The target is a coenzyme Q-binding protein COQ10 START domain-containing protein from Micromonosporaceae, possibly just one domain of it: MRTIQVAARTTLSADAAFDRIKRLEDEWTLPFRGGSIHWRQRSEQAPTERRVSFTQTTGDFRSLSGAWRAMPTSEGCEVLVDLTYDVGVPIYDRILDPLIERVLARAVRTTVAGF

The starting binder is a nanobody, numbered here sequentially along its chain: QVQLQESGGGLVQAGGSLRLSCAASGRTFSITVMGWFRQAPGKEREFVAAVSWSFGFTYYADSVKGRFTISRDNAKNTVFLQMNSLKPEDTAVYYCAGQDGRKDLDKPESYAYWGKGTQVTVSS

Modelled complex:
Amino acid sequence: MRTIQVAARTTLSADAAFDRIKRLEDEWTLPFRGGSIHWRQRSEQAPTERRVSFTQTTGDFRSLSGAWRAMPTSEGCEVLVDLTYDVGVPIYDRILDPLIERVLARAVRTTVAGF
Amino acid sequence: QVQLQESGGGLVQAGGSLRLSCAASGRTFSITVMGWFRQAPGKEREFVAAVSWSFGFTYYADSVKGRFTISRDNAKNTVFLQMNSLKPEDTAVYYCAGQDGRKDLDKPESYAYWGKGTQVTVSS
């Protein structure tokens, strides 16, 4: 099981960024090693915290969960995402973890850039 | 909606080799793991090998490690089982199976899709 945290900045207000986070798709497909990683998720909102948590309901991971959060800054908003994932075959962790972490971090940054 | 078709079974002498193929068709987008199981007469269906569709890791039963190799060709939605150094105790019907969503690799109940099976007979 591996936890990563990704931060990305946007000029949107925290409320506007949170509105975008609430509208994210519940199905994700990301490029990986010449193919793709895919999952579907269920999300739960905590509006007072500008937070949307998610959990994989089906997909390529043994388990995947995390949360998006929008935090105000003087120039807009910082979007923070924590992710915890498990591939479920520990002997492969040394090979897969660096690749998976890069792909997940890129997906977050690309998503925020398109806000 | 997923259909699995095995091929490549047959009769071979002990010490010989066979290569099984399993073609997946239909709505294969949701397949996370492909695997091989086998069932000898009077015995329970047992796990042989699995490969991750997306991550590419492989996993083998202890009884076949070093002799069997599972591989995949995602462009053709096909998985293969290369069986070397075959023994009479490898004689069984071999089944291709696929998971919908990621679950335990070596449990038959974790697999949603099954082929009809192909007979492998290893003579002494």

The site pairs a greasy patch, including target Phe32, Ile37, Phe61, Val87, Val89 and Ile100, with a polar edge at target Ser36, Asp60 and Arg62. The nanobody meets it mainly through CDR2, with help from Thr32 in CDR1 and Arg102 in CDR3.

All structures and binding changes here are computed predictions, not measurements. Each mutant is built on the current lead, initially the starting nanobody, and is dropped unless it beats that lead.

How do Phe57Ile and Ser110Asn alter the way the binder recognises the target? Predicted recognition worsens sharply. Phe57 in CDR2 lies against target Val87, Val89 and Tyr92, while Ser110 in CDR3 has no steady partner. The smaller isoleucine might cover that surface less well, but the mutant has no reliable placement in which to check.

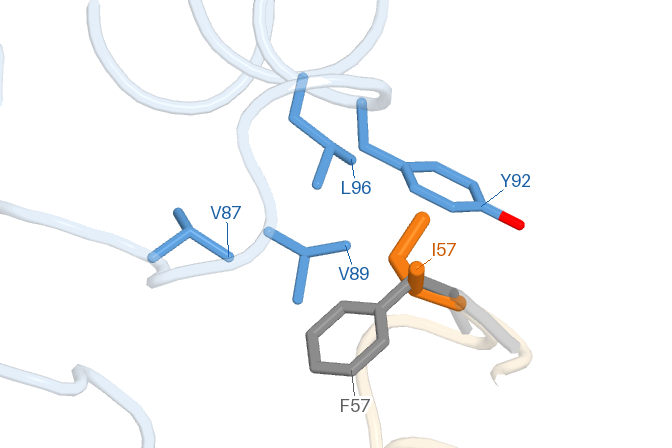
Phe57Ile overlaid on the earlier pose near target Val87, Val89 and Tyr92, with the old side chain gray, the new one orange and target residues blue. Only one of the repeated predictions is pictured each time, with dashes for its possible hydrogen bonds; some don't hold up in repeat predictions, and the text doesn't count them.

Do Ser54Gly, Phe57Ile and Leu105Glu improve complementarity at the interface? Yes, predicted binding improves, and this becomes the current lead. Gly54 gives up serine's hydrogen bonds to target Ser36 and Asp60, and the binder shifts. Ile57 now nestles against target Val89, Pro90 and Leu96. In CDR3, a leucine that only grazed target Val89 becomes a glutamate forming a salt bridge with target Arg62.

The shift also lets binder Tyr59 hydrogen-bond to the backbone of target Gly88. Binder Arg102 trades a backbone bond with target Gly59 for one to the backbone of target Asp60, and binder Thr58 loses a bond to target Tyr92. Phe57Ile has now appeared in both a loss and a gain, so its companions evidently matter.

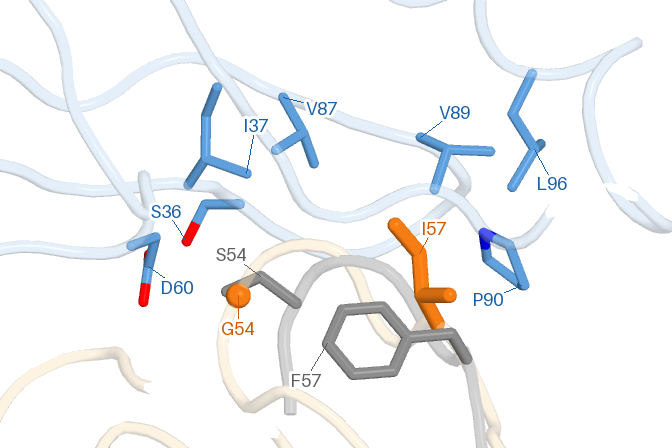
Phe57Ile and Ser54Gly with target Ser36, Asp60, Val89, Pro90 and Leu96.

Briefly, what do Trp53Arg, Ile57Phe and Glu105Tyr do to binding? They are predicted to impair it severely, leaving no dependable pose. Trp53 has no steady contact to lose. However, tyrosine cannot reproduce the salt bridge to target Arg62, and phenylalanine may suit the shifted arrangement less well than the original one.

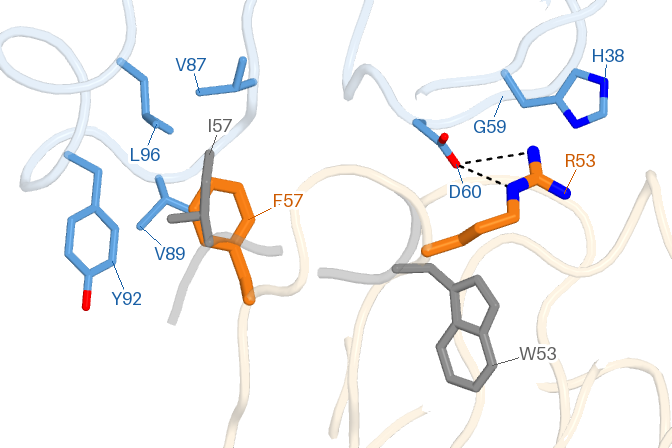
Ile57Phe and Trp53Arg with target Asp60, Val87, Val89 and Tyr92.

Does the Trp53Asn, Lys103Asp and Asp106Ser mutant bind more tightly than the current lead? Yes, it is predicted to, and all three substitutions carry forward. Asn53 in CDR2 donates a hydrogen bond to target Asp60, where tryptophan had no lasting contact. Positions 103 and 106 in CDR3 lack steady partners before and after. The new bond is a plausible explanation, though it is not tested alone.

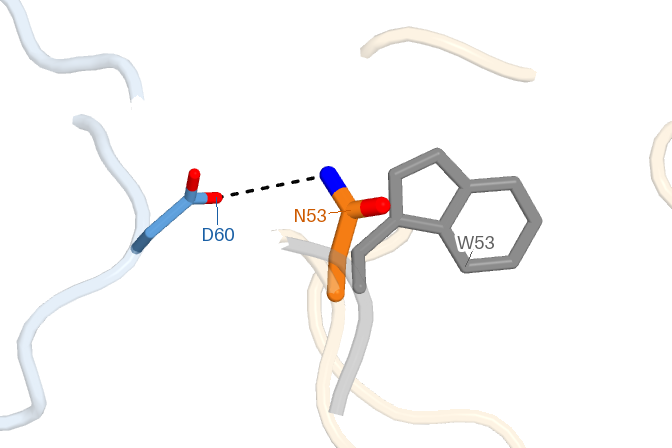
Trp53Asn beside target Asp60.

How do Asn53Thr, Phe55Tyr and Asp103Asn change recognition? Modelled recognition becomes far worse, with no clear docking position. The asparagine that bonds to target Asp60 is gone, and Phe55 gains a hydroxyl. That ring sits among target Phe32, Ile37, Asp60, Phe61, Val87 and Ile100, mostly nonpolar surroundings where an extra polar group may be costly.

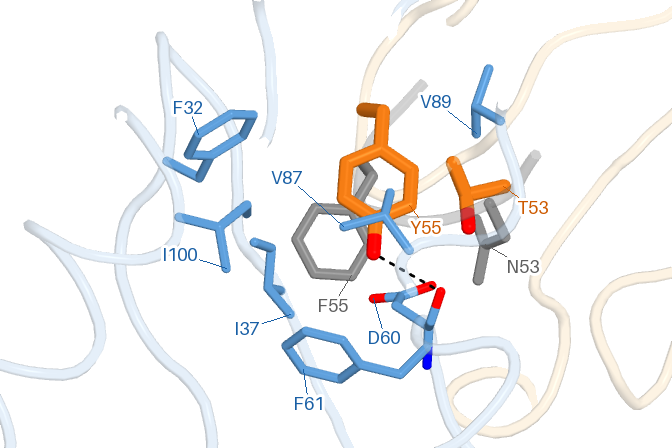
Phe55Tyr and Asn53Thr with target Phe32, Ile37, Asp60, Phe61 and Ile100.

Do Gly54Asp, Arg102Glu and Asp103Gly make for a better fit? No, predicted binding drops steeply and the pose becomes uncertain. Arg102 hydrogen-bonds to the backbones of target Asp60 and Val87, and a glutamate side chain cannot donate such bonds. Both new acids would also lie near target Asp60, which may outweigh any relief from removing a positive charge beside target Arg62.

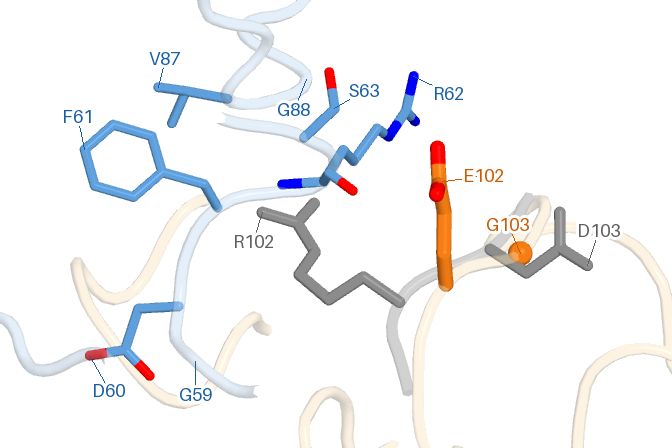
Arg102Glu and Asp103Gly overlaid on the earlier pose near target Asp60, Arg62 and Val87.

What about Thr32Val, Gly54Ser, Tyr59Glu and Glu105Ala? Together they greatly impair predicted binding, and no convincing complex emerges. Thr32 only brushes target Gly59, and serine at 54 was workable in the starting design. The likelier costs are losing Tyr59's contact with target Gly88 and the salt bridge to target Arg62.

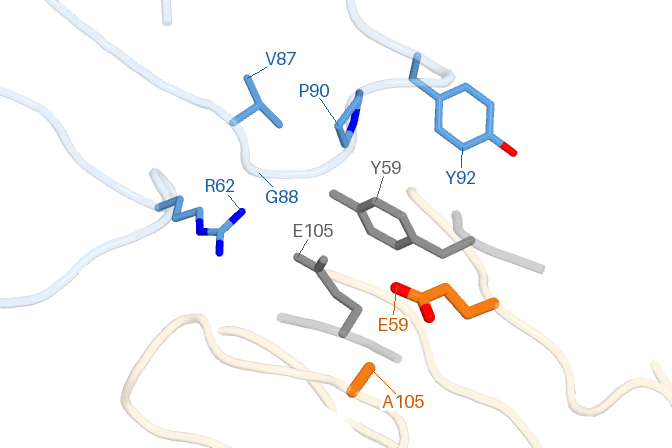
Tyr59Glu and Glu105Ala with target Arg62, Gly88 and Pro90.

Is binding tighter with Tyr59Pro, Arg102Leu and Glu105Asp? No, it is expected to be much weaker, with the binder's position unresolved. Proline and leucine lack the side-chain donors with which Tyr59 and Arg102 can reach the target backbone. Aspartate keeps the charge at 105 but is one carbon shorter, so it may fall short of target Arg62.

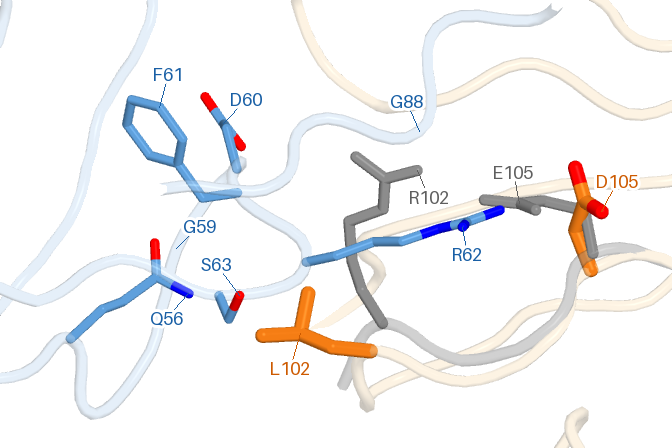
Arg102Leu and Glu105Asp overlaid on the earlier pose near target Asp60, Phe61 and Arg62.

How do Val33Ala, Gly101Ser, Ser110Asn and Ala112Asp affect recognition? Predicted recognition improves, making this the current lead. None of these positions, one in CDR1 and three in CDR3, steadily touches the target before or after. Elsewhere, binder Arg102 gains packing against target Asp60, and binder Thr58 loses its backbone bond to target Tyr92. An effect on loop shape is possible, but the contacts do not explain the gain.

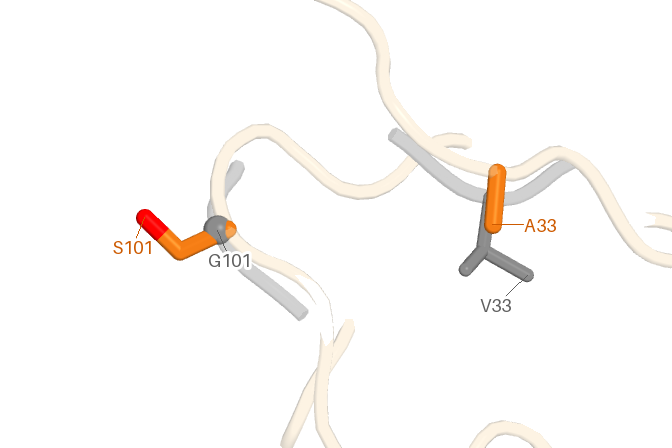
Val33Ala and Gly101Ser, with no target residue close enough to draw.

Do Gly54Ala, Ile57Leu and Tyr59His improve complementarity? No, computed binding is far worse, and the mutant cannot be placed with confidence. Ile57 now rests on target Val87, Val89 and Pro90, and Tyr59 on target Gly88 and Pro90. Leucine branches differently, histidine has less reach, and alanine adds a methyl where glycine skims the target. Even modest changes, taken together, seem too much here.

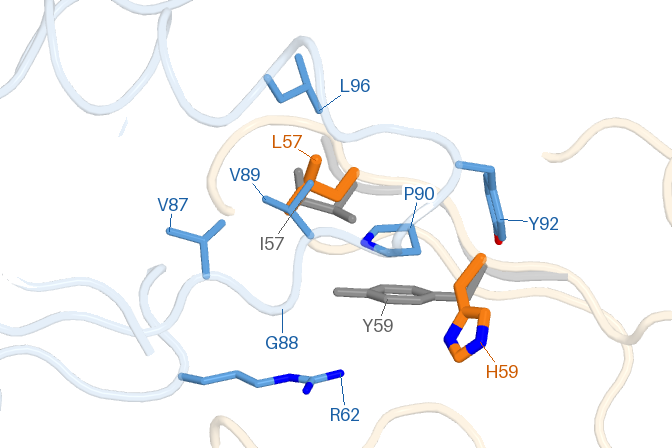
Ile57Leu and Tyr59His overlaid on the earlier pose near target Val87, Gly88, Val89 and Pro90.

In short, how do Gly54Pro and Glu105Gln bear on binding? The prediction is a large loss, with no settled pose. Proline restricts the CDR2 backbone where glycine leaves it free. Glutamine keeps glutamate's length but lacks the charge that pairs with target Arg62. Either could be responsible.

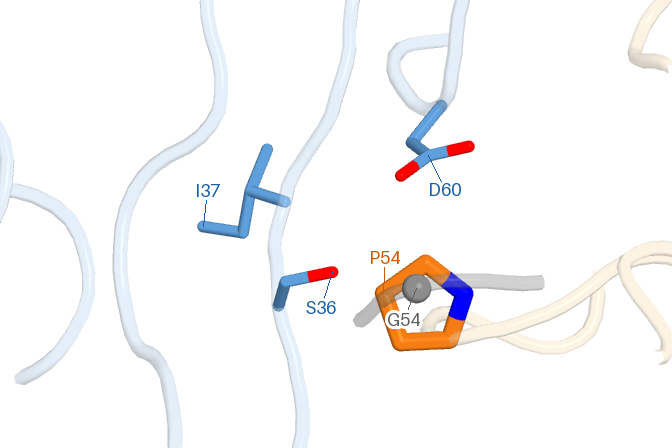
Gly54Pro near target Ser36, Ile37 and Asp60.

Does the Phe55Trp, Arg102Met, Asp103Trp and Asp104Gln mutant bind more tightly? No, modelled binding is much weaker and its geometry is unclear. Tryptophan may be too large for Phe55's hydrophobic niche, while methionine offers much of arginine's length without its hydrogen-bond donors. The two aspartates, which lightly touch target Arg62, also lose their charges.

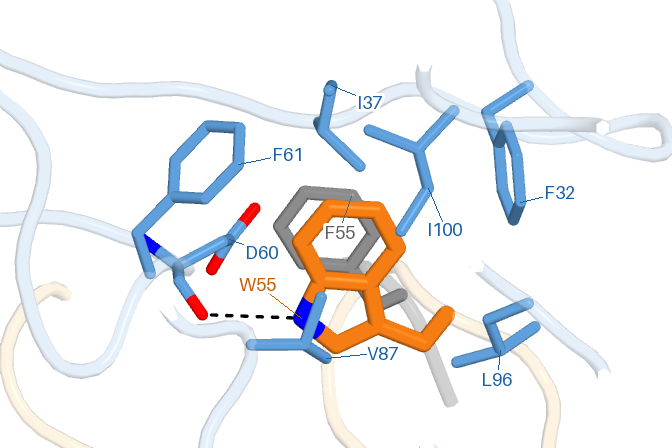
Phe55Trp among target Phe32, Ile37, Phe61, Val87 and Ile100.

How do Gly54Lys, Asp103Glu and Asp104Pro alter recognition? It is predicted to worsen greatly. Lys54 lies against target Asp60, and the binder moves, giving its Asn53 and Phe55 backbone bonds to target Ser36. Ile57 exchanges target Val87 and Pro90 for Tyr92, binder Tyr59 loses its bond to target Gly88, and positions 103 and 104 lose touch with target Arg62. The new contacts apparently do not repay those surrendered.

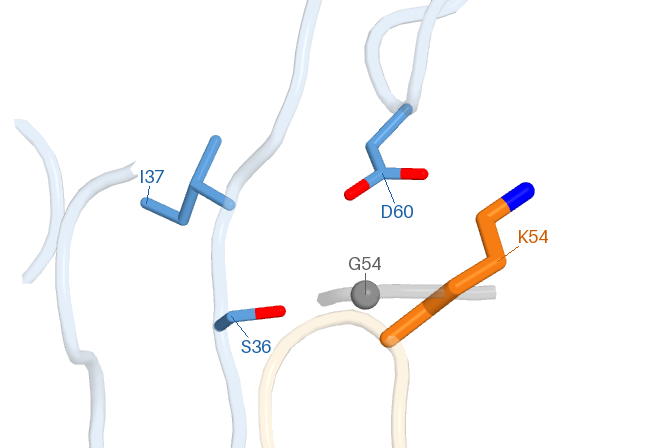
Gly54Lys with target Ser36, Ile37 and Asp60.

Do Gly54Glu, Tyr59Glu and Asp103Glu suit the interface better? No, predicted binding falls a long way, without a trustworthy pose. Position 103 keeps its charge, but Glu54 would bring an acid close to target Asp60. Glu59 also removes the ring that covers target Gly88 and Pro90.

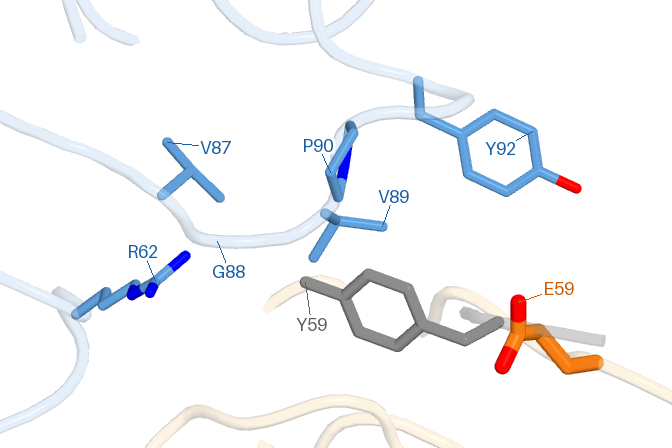
Tyr59Glu near target Val87, Gly88 and Pro90.

Briefly, what do Ser52Thr and Asp100Val do to binding? They improve it in the prediction, and the mutant becomes the current lead. Neither position, in CDR2 and CDR3 respectively, has a steady target contact before or after. Both new residues are beta-branched and might stiffen their loops, but the contacts offer no explanation.

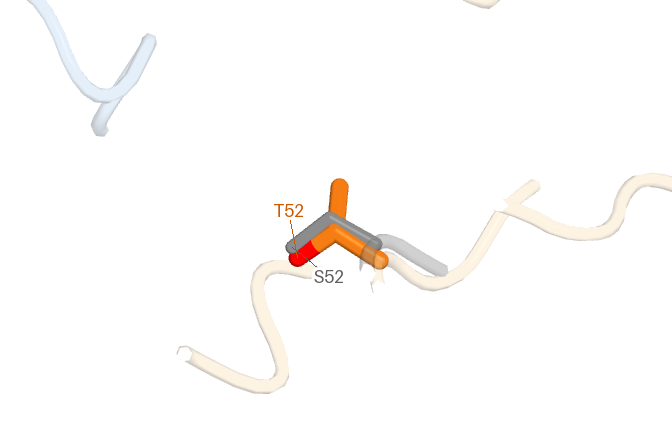
Ser52Thr, with no target residue near enough to show.

Is the Asn53Tyr, Gly54Ser and Ile57Thr mutant a tighter binder? No, it is expected to be far weaker, and its placement is unreliable. Asn53 by now only grazes target Asp60. Tyrosine and serine add bulk to this stretch of CDR2, while threonine presents a hydroxyl to target Val87, Val89 and Pro90, probably a poor exchange for isoleucine's hydrocarbon.

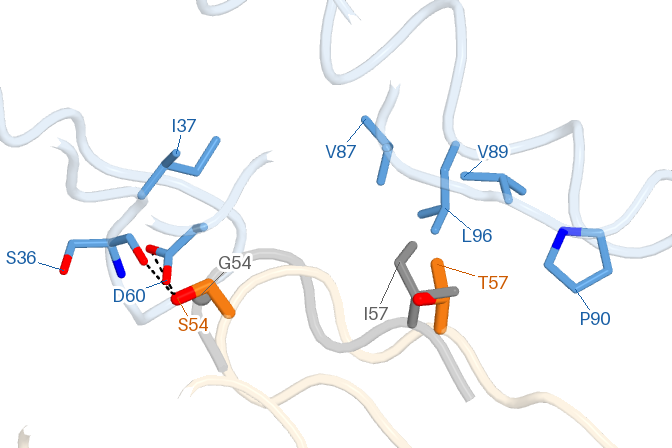
Ile57Thr and Gly54Ser with target Ser36, Asp60, Val87, Val89 and Pro90.

What happens to recognition with Phe55Leu, Tyr59Ser and Arg102His? Computed recognition deteriorates badly, leaving no well-defined complex. All three shorten a contacting side chain. Leucine may underfill the niche by target Phe32 and Phe61, serine may not reach target Gly88, and histidine is unlikely to span the backbones of target Asp60 and Val87.

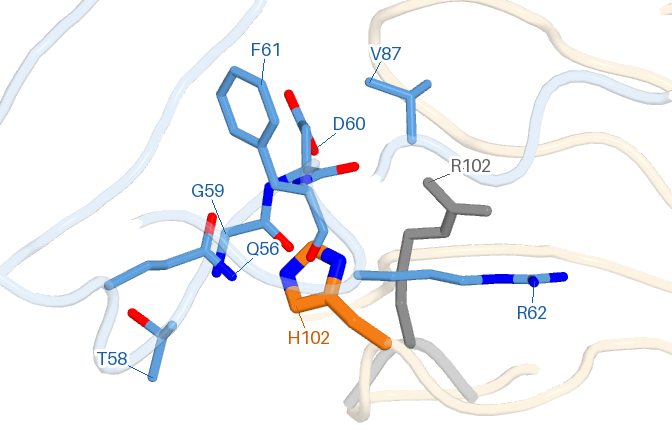
Arg102His overlaid on the earlier pose near target Asp60, Phe61, Arg62 and Val87.

Do Asn53Ser, Phe55Tyr and Tyr59Leu improve complementarity? No, predicted binding is far poorer, with the pose in doubt. Asn53 has little contact to lose. Tyr55 again brings a hydroxyl to the greasy patch, and leucine at 59 has no hydroxyl for bonding to target Gly88.

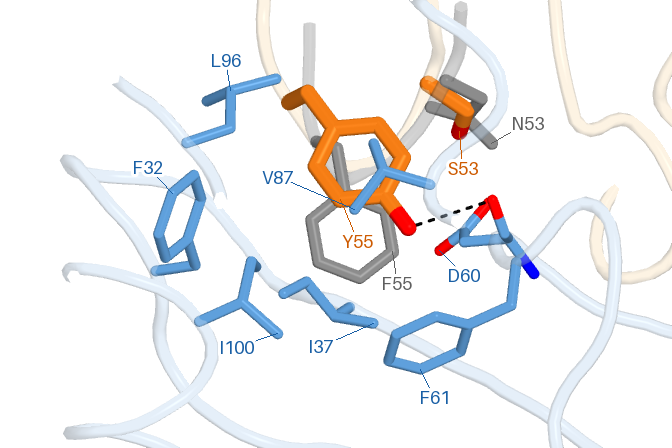
Phe55Tyr and Asn53Ser with target Phe32, Ile37, Asp60 and Phe61.

And the effect of Gly54Ala, Gly56Leu, Ile57Phe and Glu105Tyr on binding? They are predicted to impair it heavily, with no credible docking. Gly56 has no steady target contact, but replacing both glycines may strain the CDR2 turn. Phenylalanine also enlarges the side chain facing target Val89, and the salt bridge to target Arg62 is again removed.

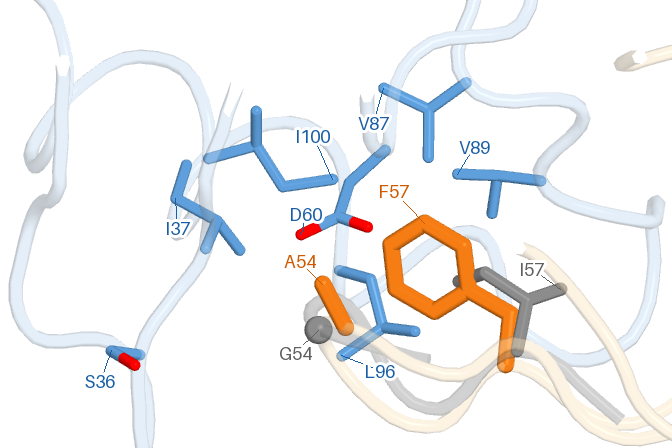
Ile57Phe and Gly54Ala overlaid on the earlier pose near target Ser36, Asp60, Val87 and Val89.

The best design overall is the Ser52Thr and Asp100Val mutant, which also carries Val33Ala, Trp53Asn, Ser54Gly, Phe57Ile, Gly101Ser, Lys103Asp, Leu105Glu, Asp106Ser, Ser110Asn and Ala112Asp. Its interface is confidently modelled, and its predicted binding is far better than the starting nanobody's: QVQLQESGGGLVQAGGSLRLSCAASGRTFSITAMGWFRQAPGKEREFVAAVTNGFGITYYADSVKGRFTISRDNAKNTVFLQMNSLKPEDTAVYYCAGQVSRDDESKPENYDYWGKGTQVTVSS

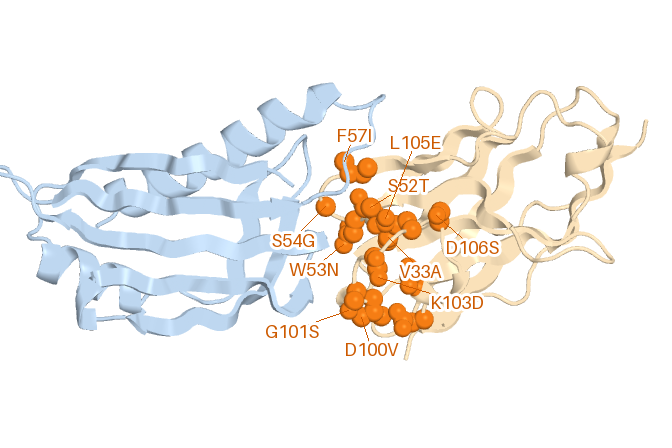
The final complex, with the target pale blue, the binder pale orange and side chains that differ from the start as orange spheres.

For this target, the predictions favor a hydrophobic CDR2 flanked by well-placed polar contacts. Binder Phe55 fills the patch around target Phe32, Ile37, Phe61, Val87 and Ile100, with the branched Ile57 against target Val87, Val89 and Pro90. Binder Tyr59 supplies a ring and a hydrogen bond at target Gly88, and binder Thr58 again has its backbone bond to target Tyr92. From CDR3, the predictions favor a long donor, Arg102, for the backbones of target Asp60 and Val87, and an acid, Glu105, for target Arg62.

Because substitutions always come in groups, these preferences are inferences. Still, once glycine is at binder position 54, every mutant replacing it fares far worse, as does every mutant altering Phe55, Ile57, Tyr59, Arg102 or Glu105. The predictions argue against bulk or charge at 54, a resized or more polar ring at 55, and loss of the polar anchors. With that core in place, the gains come from changing loop positions that have little direct contact with the target.